# Reshaping a nanobody against an LmrA/YxaF-like domain

The target was the C-terminal domain of an LmrA/YxaF-like transcriptional regulator from Saccharopolyspora. The site was a mostly helical surface mixing aromatic, aliphatic and charged side chains.

Target sequence: MATVALEASAESPQVRTACDDAYRSWLRQLTTKFEEWGVTRAEQRAVAALSMLEGALLLCRVQRGLTPLQTVADQLVELLTAARTEES

Starting nanobody: QVQLQESGGGLVQAGGSLRLSCAASGSIELIYATGWYRQAPGKQRELVAAIFNNGATLYANSVKGRFTISRDNAANTVYLQMNSLKPEDTAVYYCNVFSVGGPPSAPDYWGQGTQVTVSS

Predicted complex (target, then binder):
């Protein structure tokens, strides 16, 4: 997914715009969800989470398995849980 | 494509109990969190409870101690046990699945909602 988006967006303005719109929408959804869950600095953490998830998906394709994504998802829960405890 | 089917809503007297179910079907491969939200007339939709992929749970303060979220992985179903119901719990309850699949293929998924009405 990310690899195709990077390659295709370099070659086509229409593909670049569609990819940018999709990532902005996904980032907005993550940010909103983190805010609902009470996570501080939700936008910054959403950017980090998206980056981790995209990296995990790449590893899943290489390894032909879901372990990297499960690992990252678990790490994200730990990070988000810690970020919530900053609010009383 | 994920489809969510809520069930278990209805009319109940104050102090009573209901159990909501959310069955997920479709092509979703990973679920990061499943949650229940509710929306009363004229109010914004609010989080009620969520369960994460590692089993951690989160509850709104207004329902802590009365509601319990749980998951049956074999059935791909998440439950909300609602005890000691109060009239202020009256709302449409929505199931929400937040999946991890990367953009653009990983949006929020919502059920159609199930009405819960608590009479005094």
């Amino acid at each position: 997914m990310a690899t195709v988006a990077l390659e295709a967006s370099a070659e086509s303005p229409q593909v670049r715009t569609a990819c940018d719109d999709a990532y902005r929408s996904w980032l907005r959804q993550l940010t909103t969800k983190f805010e609902e869950w009470g996570v501080t600095r939700a936008e910054q953490r959403a950017v980090a989470a998206l980056s981790m998830l995209e990296g995990a998906l790449l590893l899943c394709r290489v390894q032909r398995g879901l372990t990297p994504l499960q690992t990252v998802a678990d790490q994200l829960v730990e990070l988000l849980t810690a970020a919530r405890t900053e609010e009383s | 494509q994920v489809q969510l089917q809520e069930s278990g809503g209805g009319l109940v007297q104050a102090g009573g109990s209901l159990r909501l179910s959310c069955a997920a079907s479709g092509s979703i491969e990973l679920i990061y969190a499943t949650g229940w939200y509710r929306q009363a007339p004229g109010k914004q939709r609010e989080l009620v409870a969520a369960i994460f992929n590692n089993g951690a749970t989160l509850y709104a303060n207004s329902v802590k101690g009365r509601f319990t979220i749980s998951r049956d992985n074999a059935a791909n179903t998440v439950y909300l046990q609602m005890n000691s119901l109060k009239p202020e719990d009256t709302a449409v309850y929505y199931c929400n699945v937040f999946s991890v699949g990367g953009p653009p293929s990983a949006p929020d998924y919502w059920g159609q909602g199930t009405q819960v009405t608590v009479s005094s």

All structures and outcomes here were computed, and none was measured in an assay. Numbering runs sequentially along each chain, without an antibody scheme. Residues belong to the nanobody unless marked as the target's. Each mutant was built from the running best and compared with it.

## 1. F52→L/S105→V

F52 in CDR2 rested against target W37 and V77, while S105 in CDR3 had no lasting contact. The modelled interaction got weaker, and the mutant was dropped. No reliable binding arrangement emerged; leucine may have covered the target's tryptophan less well than a flat ring.

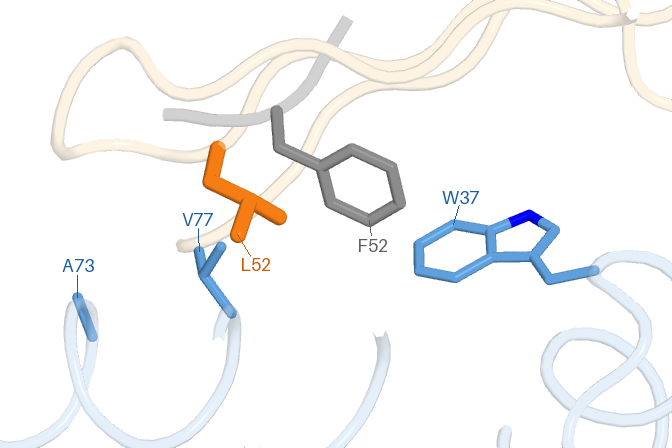
F52→L near target W37, A73 and V77, with the old side chain gray, the new one orange and target residues blue. Each close-up shows one of several predicted models, with close polar atoms joined by dashes; the text counts only contacts that most of the models share.

## 2. Y32→D/L58→Y/P103→N/P104→Y

Y32 in CDR1 lay among target W37, A73, L76, V77 and L80, hydrogen-bonding to the V77 backbone. L58 touched target W37 and R84, P103 met target Y23 and W26, and P104 was free. This was a poorer predicted binder, with no dependable placement. Putting aspartate into a hydrophobic patch was one plausible cost.

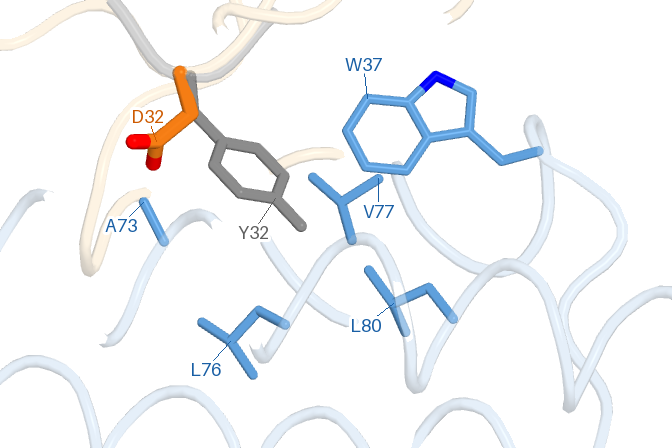
Y32→D overlaid on the earlier pose, near target W37, A73, L76, V77 and L80.

## 3. L30→F/F52→E

L30 in CDR1 contacted target L69, and F52 met target W37 and V77. The pair was computed to be unfavorable and was discarded. The model could not settle on a complex, perhaps because glutamate brought charge against nonpolar neighbors.

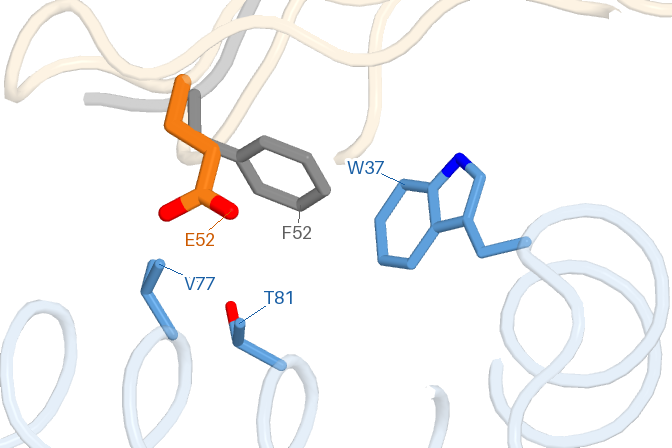
F52→E overlaid on the earlier pose, near target W37, V77 and T81.

## 4. N53→S

N53 in CDR2 only grazed target A73, D74 and V77. The substitution was expected to enhance affinity and became the running best. Serine merely brushed target V77, but F52 and A56 reached target T81 and N54 hydrogen-bonded to target E78, while E29 left target L66. The smaller side chain probably let CDR2 settle closer.

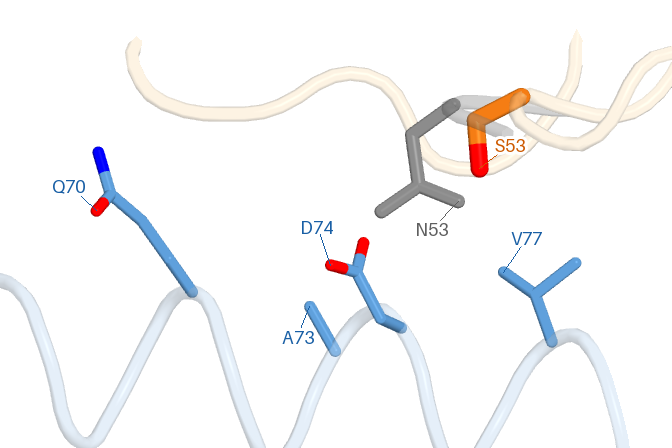
N53→S near target Q70, A73, D74 and V77.

## 5. Y32→F/A106→I

Y32 now touched target L76 and V77, and A106 in CDR3 skimmed target W26 and Q29. The modelled interaction got stronger, so both substitutions were kept. F32 added target W37 and L80, I106 engaged target W26 and L30, and P103 moved toward target E54 and L57. Either dropping the hydroxyl or enlarging alanine could have improved hydrophobic burial.

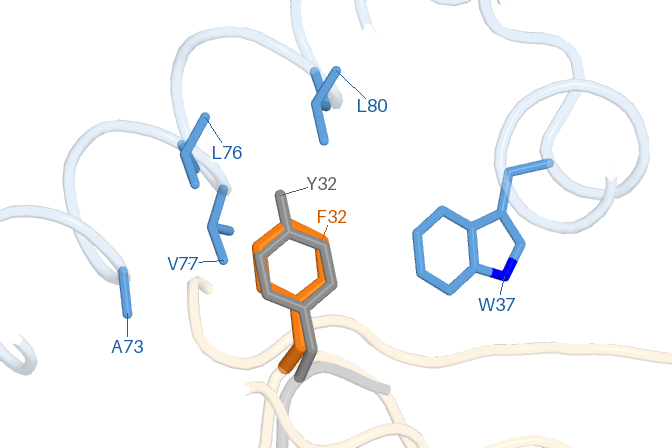
Y32→F among target W37, A73, L76, V77 and L80.

## 6. F52→L/T57→E

F52 spanned target W37, T81 and R84, and the T57 backbone hydrogen-bonded to target R84. These changes were expected to reduce affinity and were rejected. L52 touched only target V77, and E57 formed no salt bridge to replace the lost bond. CDR2 appeared to have loosened.

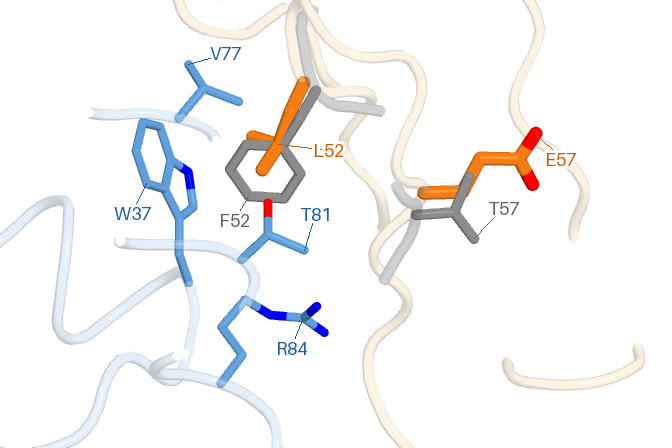
F52→L/T57→E near target W37, V77, T81 and R84.

## 7. L58→I/G101→S

L58 in CDR2 leaned on target W37 and R84, while G101 in CDR3 scarcely reached target L69. Predicted binding was essentially unchanged, and the running best stood. Isoleucine kept leucine's partners and serine found none, consistent with conservative swaps.

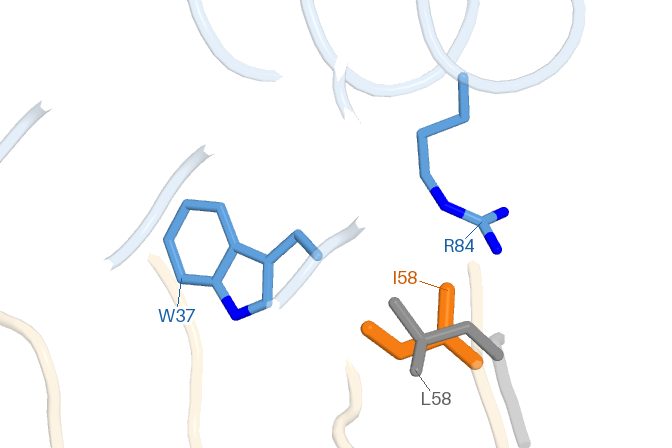
L58→I beside target W37 and R84.

## 8. F52→I/N96→H/V100→I/S105→T

F52 contacted target W37, T81 and R84. In CDR3, N96 hydrogen-bonded to target K33, V100 touched target L53, and S105 brushed target W26. This mutant was a far poorer predicted binder and was abandoned. Without a credible complex, the lost ring and the altered lysine partner remained only suspects.

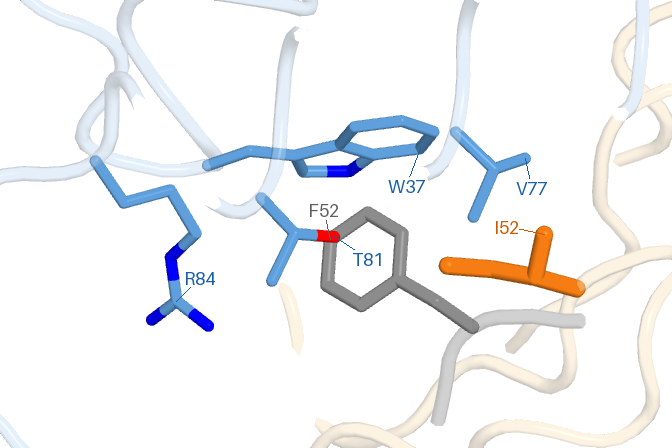
F52→I near target W37, V77, T81 and R84.

## 9. L58→V/G102→Y/S105→D/I106→V

L58 met target W37 and R84, and I106 met target W26 and L30. G102 and S105 hovered near target L57 and W26, respectively. The set was computed to be favorable and was carried forward. Y102 lay against target L57, a possible gain in buried surface. However, V58 lost target R84, V106 only grazed target Q29, and D105 stayed marginal, so the contacts explained the result poorly.

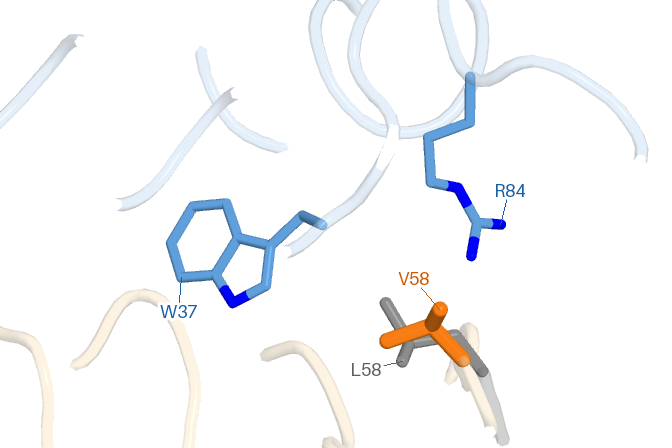
L58→V beside target W37 and R84.

## 10. E29→F/L30→F/V58→I

E29 in CDR1 had no persistent partner, L30 touched target L69 and Q70, and V58 touched target W37. A better predicted binder resulted and became the running best. F29 covered target L57, L66 and L69, F30 extended to target A73, and I58 recovered target R84. Framework Y37 and L47 also engaged target W37. Aromatic cover over the leucines plausibly helped, and F30's presence here suggested that E52 had been the liability in mutant 3.

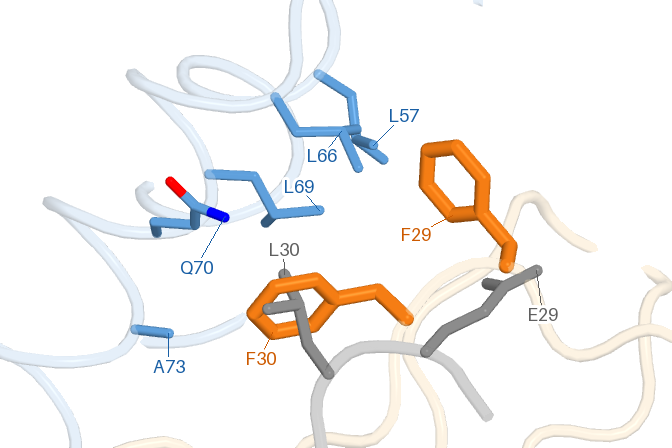
E29→F/L30→F near target L57, L66, L69, Q70 and A73.

## 11. F32→P/A56→P/Y59→F/F98→K

F32 filled the patch around target W37, L76 and L80, while F98 in CDR3 lay on target L30 and K33. A56 and Y59 just skirted target V77 and R84, respectively. The modelled interaction got much weaker, and nothing was kept. No trustworthy arrangement was found. Prolines may have distorted the loops, and K98 could have repelled target K33.

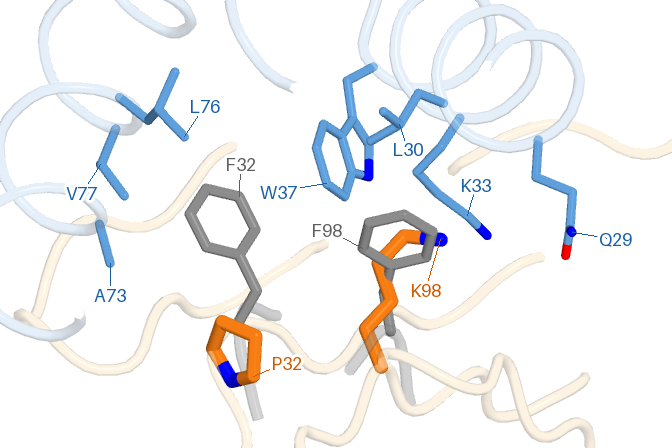
F32→P/F98→K overlaid on the earlier pose, near target L30, K33, W37 and L76.

## 12. F30→N/F32→M/F98→W/D108→T

F30 touched target L69, Q70 and A73, F32 occupied its hydrophobic patch, F98 met target L30 and K33, and D108 formed a salt bridge with that lysine. The combination was computed to be unfavorable and was set aside. The nanobody shifted, with W98 reaching target F34, W37 and L80. Meanwhile M32 retained only target A73 and V77, N30 lost target L69, and the salt bridge vanished. Those losses apparently outweighed the tryptophan's reach.

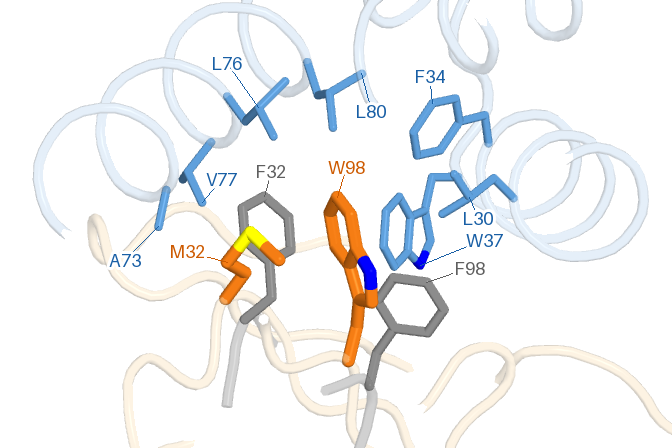
F32→M/F98→W near target L30, F34, W37, L76 and L80.

## 13. D105→L

D105 in CDR3 had no stable contact. Expected affinity stayed about the same, so the substitution was not retained. Leucine did reach target W26 and L50, chemically suitable partners, but the contacts did not reveal why this brought no gain.

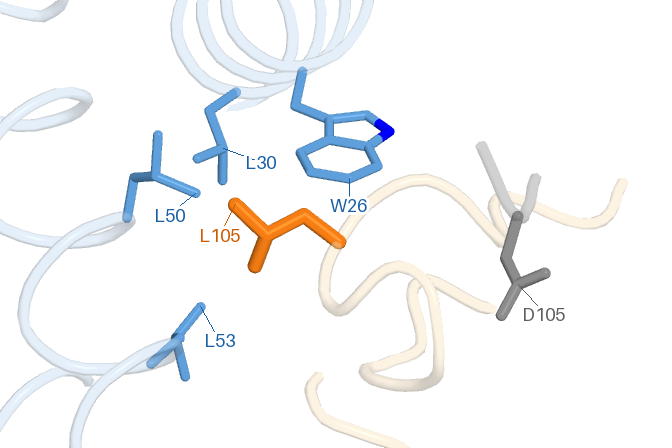
D105→L near target W26, L30, L50 and L53, with the old binder overlaid on the new pose.

## 14. A33→V/Y102→Q/P103→A/P107→W

A33 touched target W37, Y102 met target M1 and L57, P103 rested on target A22, Y23 and W26, and P107 touched target Q29. The mutant was a poorer predicted binder and went no further. V33 kept its partner and W107 reached target L30, L50 and L53, but Q102 and A103 disengaged. The nanobody moved and CDR1 lost leucine contacts, suggesting that the tryptophan fitted at other residues' expense.

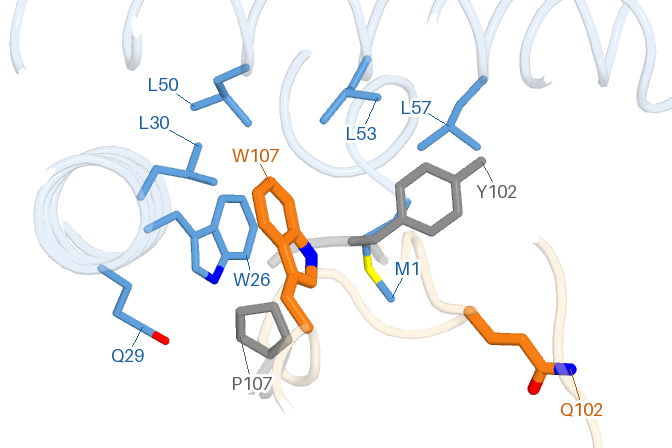
Y102→Q/P107→W near target M1, W26, L30, L50, L53 and L57.

## 15. F29→I/F30→H/F52→L/P107→V

F29 and F30 together covered target L57, L66, L69, Q70 and A73. F52 met target W37 and V77, and P107 met target Q29. Affinity was expected to fall, and the running best remained. In a shifted complex, I29 kept only target L69, H30 traded some packing for a hydrogen bond to target D74, and V107 was unengaged. L52 preserved its contacts, so thinner CDR1 coverage seemed the likelier cause.

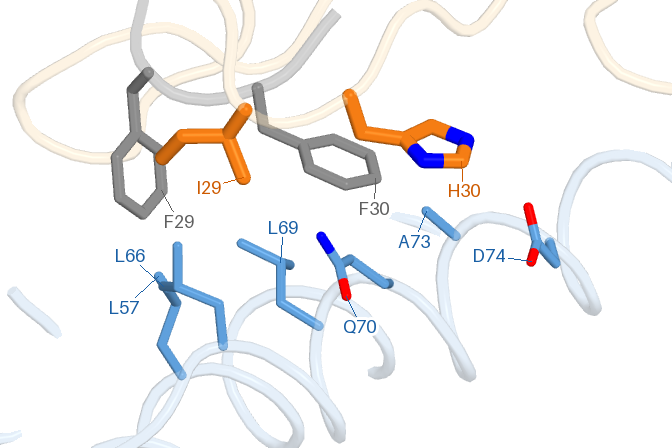
F29→I/F30→H near target L57, L66, L69, A73 and D74.

## 16. F30→S/N54→S/V100→P/D108→Y

F30 contacted target L69, Q70 and A73, N54 touched target V77, V100 sat among target L53, L57 and L69, and D108 paired with target K33. The changes were computed to be strongly unfavorable and were discarded. The placement became uncertain, possibly because a ring and a salt bridge disappeared while proline constrained CDR3.

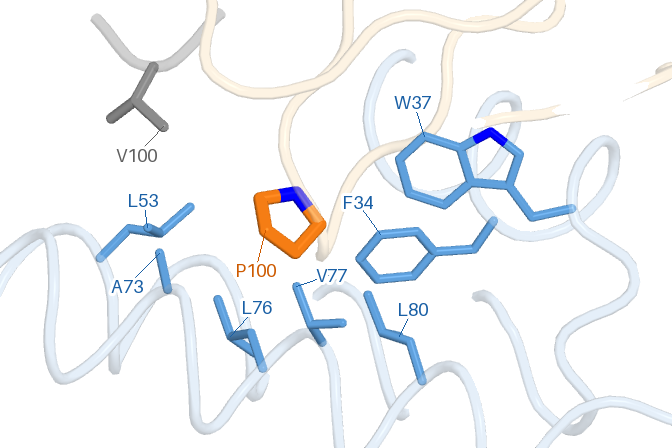
V100→P overlaid on the earlier pose, near target F34, W37, L53 and L76.

## 17. F98→L/D105→L/V106→I/P107→G

F98 lay against target L30 and K33, P107 touched target Q29, and D105 and V106 lacked regular partners. The modelled interaction got stronger, and all four substitutions were kept. L98 contacted target K33 and W37, L105 reached target W26, L50 and E54, and I106 engaged target W26, L30 and L50. G107 made no contact but may have let the loop flex into place. Since D105→L alone had been neutral, the gain probably required its companions.

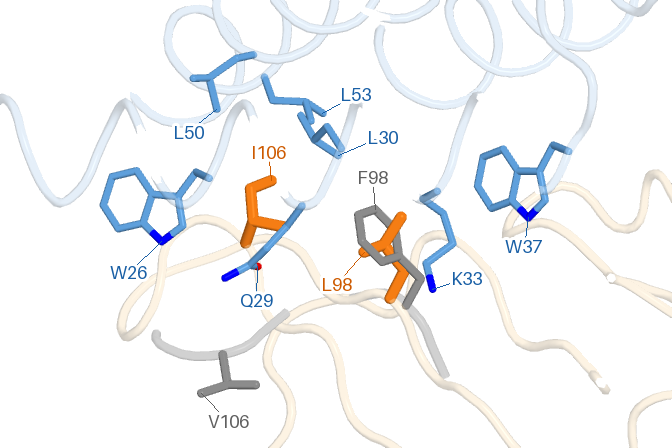
F98→L/V106→I near target W26, L30, K33, W37 and L50.

## The resulting design

Mutant 17 was the overall best, a far better predicted binder than the start, with a confidently modelled interface.

Final sequence: QVQLQESGGGLVQAGGSLRLSCAASGSIFFIFATGWYRQAPGKQRELVAAIFSNGATIYANSVKGRFTISRDNAANTVYLQMNSLKPEDTAVYYCNVLSVGYPPLIGDYWGQGTQVTVSS

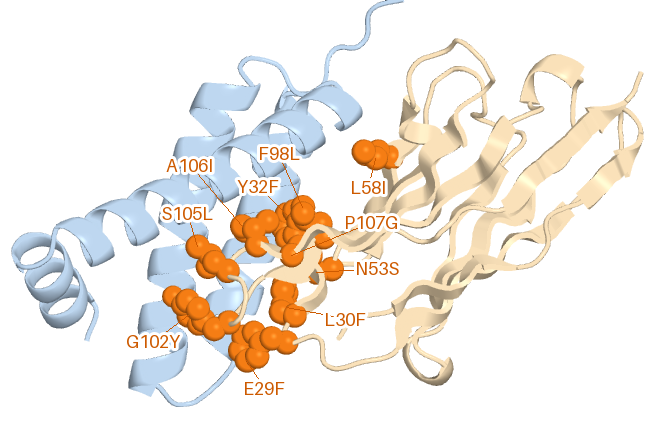
The final complex, with the target pale blue, the nanobody pale orange and side chains differing from the start as orange spheres.

## What this target wants

The predictions favored broad hydrophobic coverage. In CDR1, that meant phenylalanines at 29 and 30 over the patch around target L69, and at 32 among target W37, A73, L76, V77 and L80. CDR2 did best with F52 and an aliphatic residue at 58 against target W37, plus a small serine at 53. CDR3 favored aliphatic side chains at 98, 100, 105 and 106, the last two facing target W26 and L50.

Polar contacts complemented this surface: N96 and D108 held target K33, Y102 hydrogen-bonded to target E54, and framework R45 paired with target E36.

The models argued against charge at 32, 52 or 98, new prolines in the contact loops, tryptophans accompanied by a shifted pose, and loss of F52 or D108. All these warnings came from combined substitutions, so individual blame remained an inference.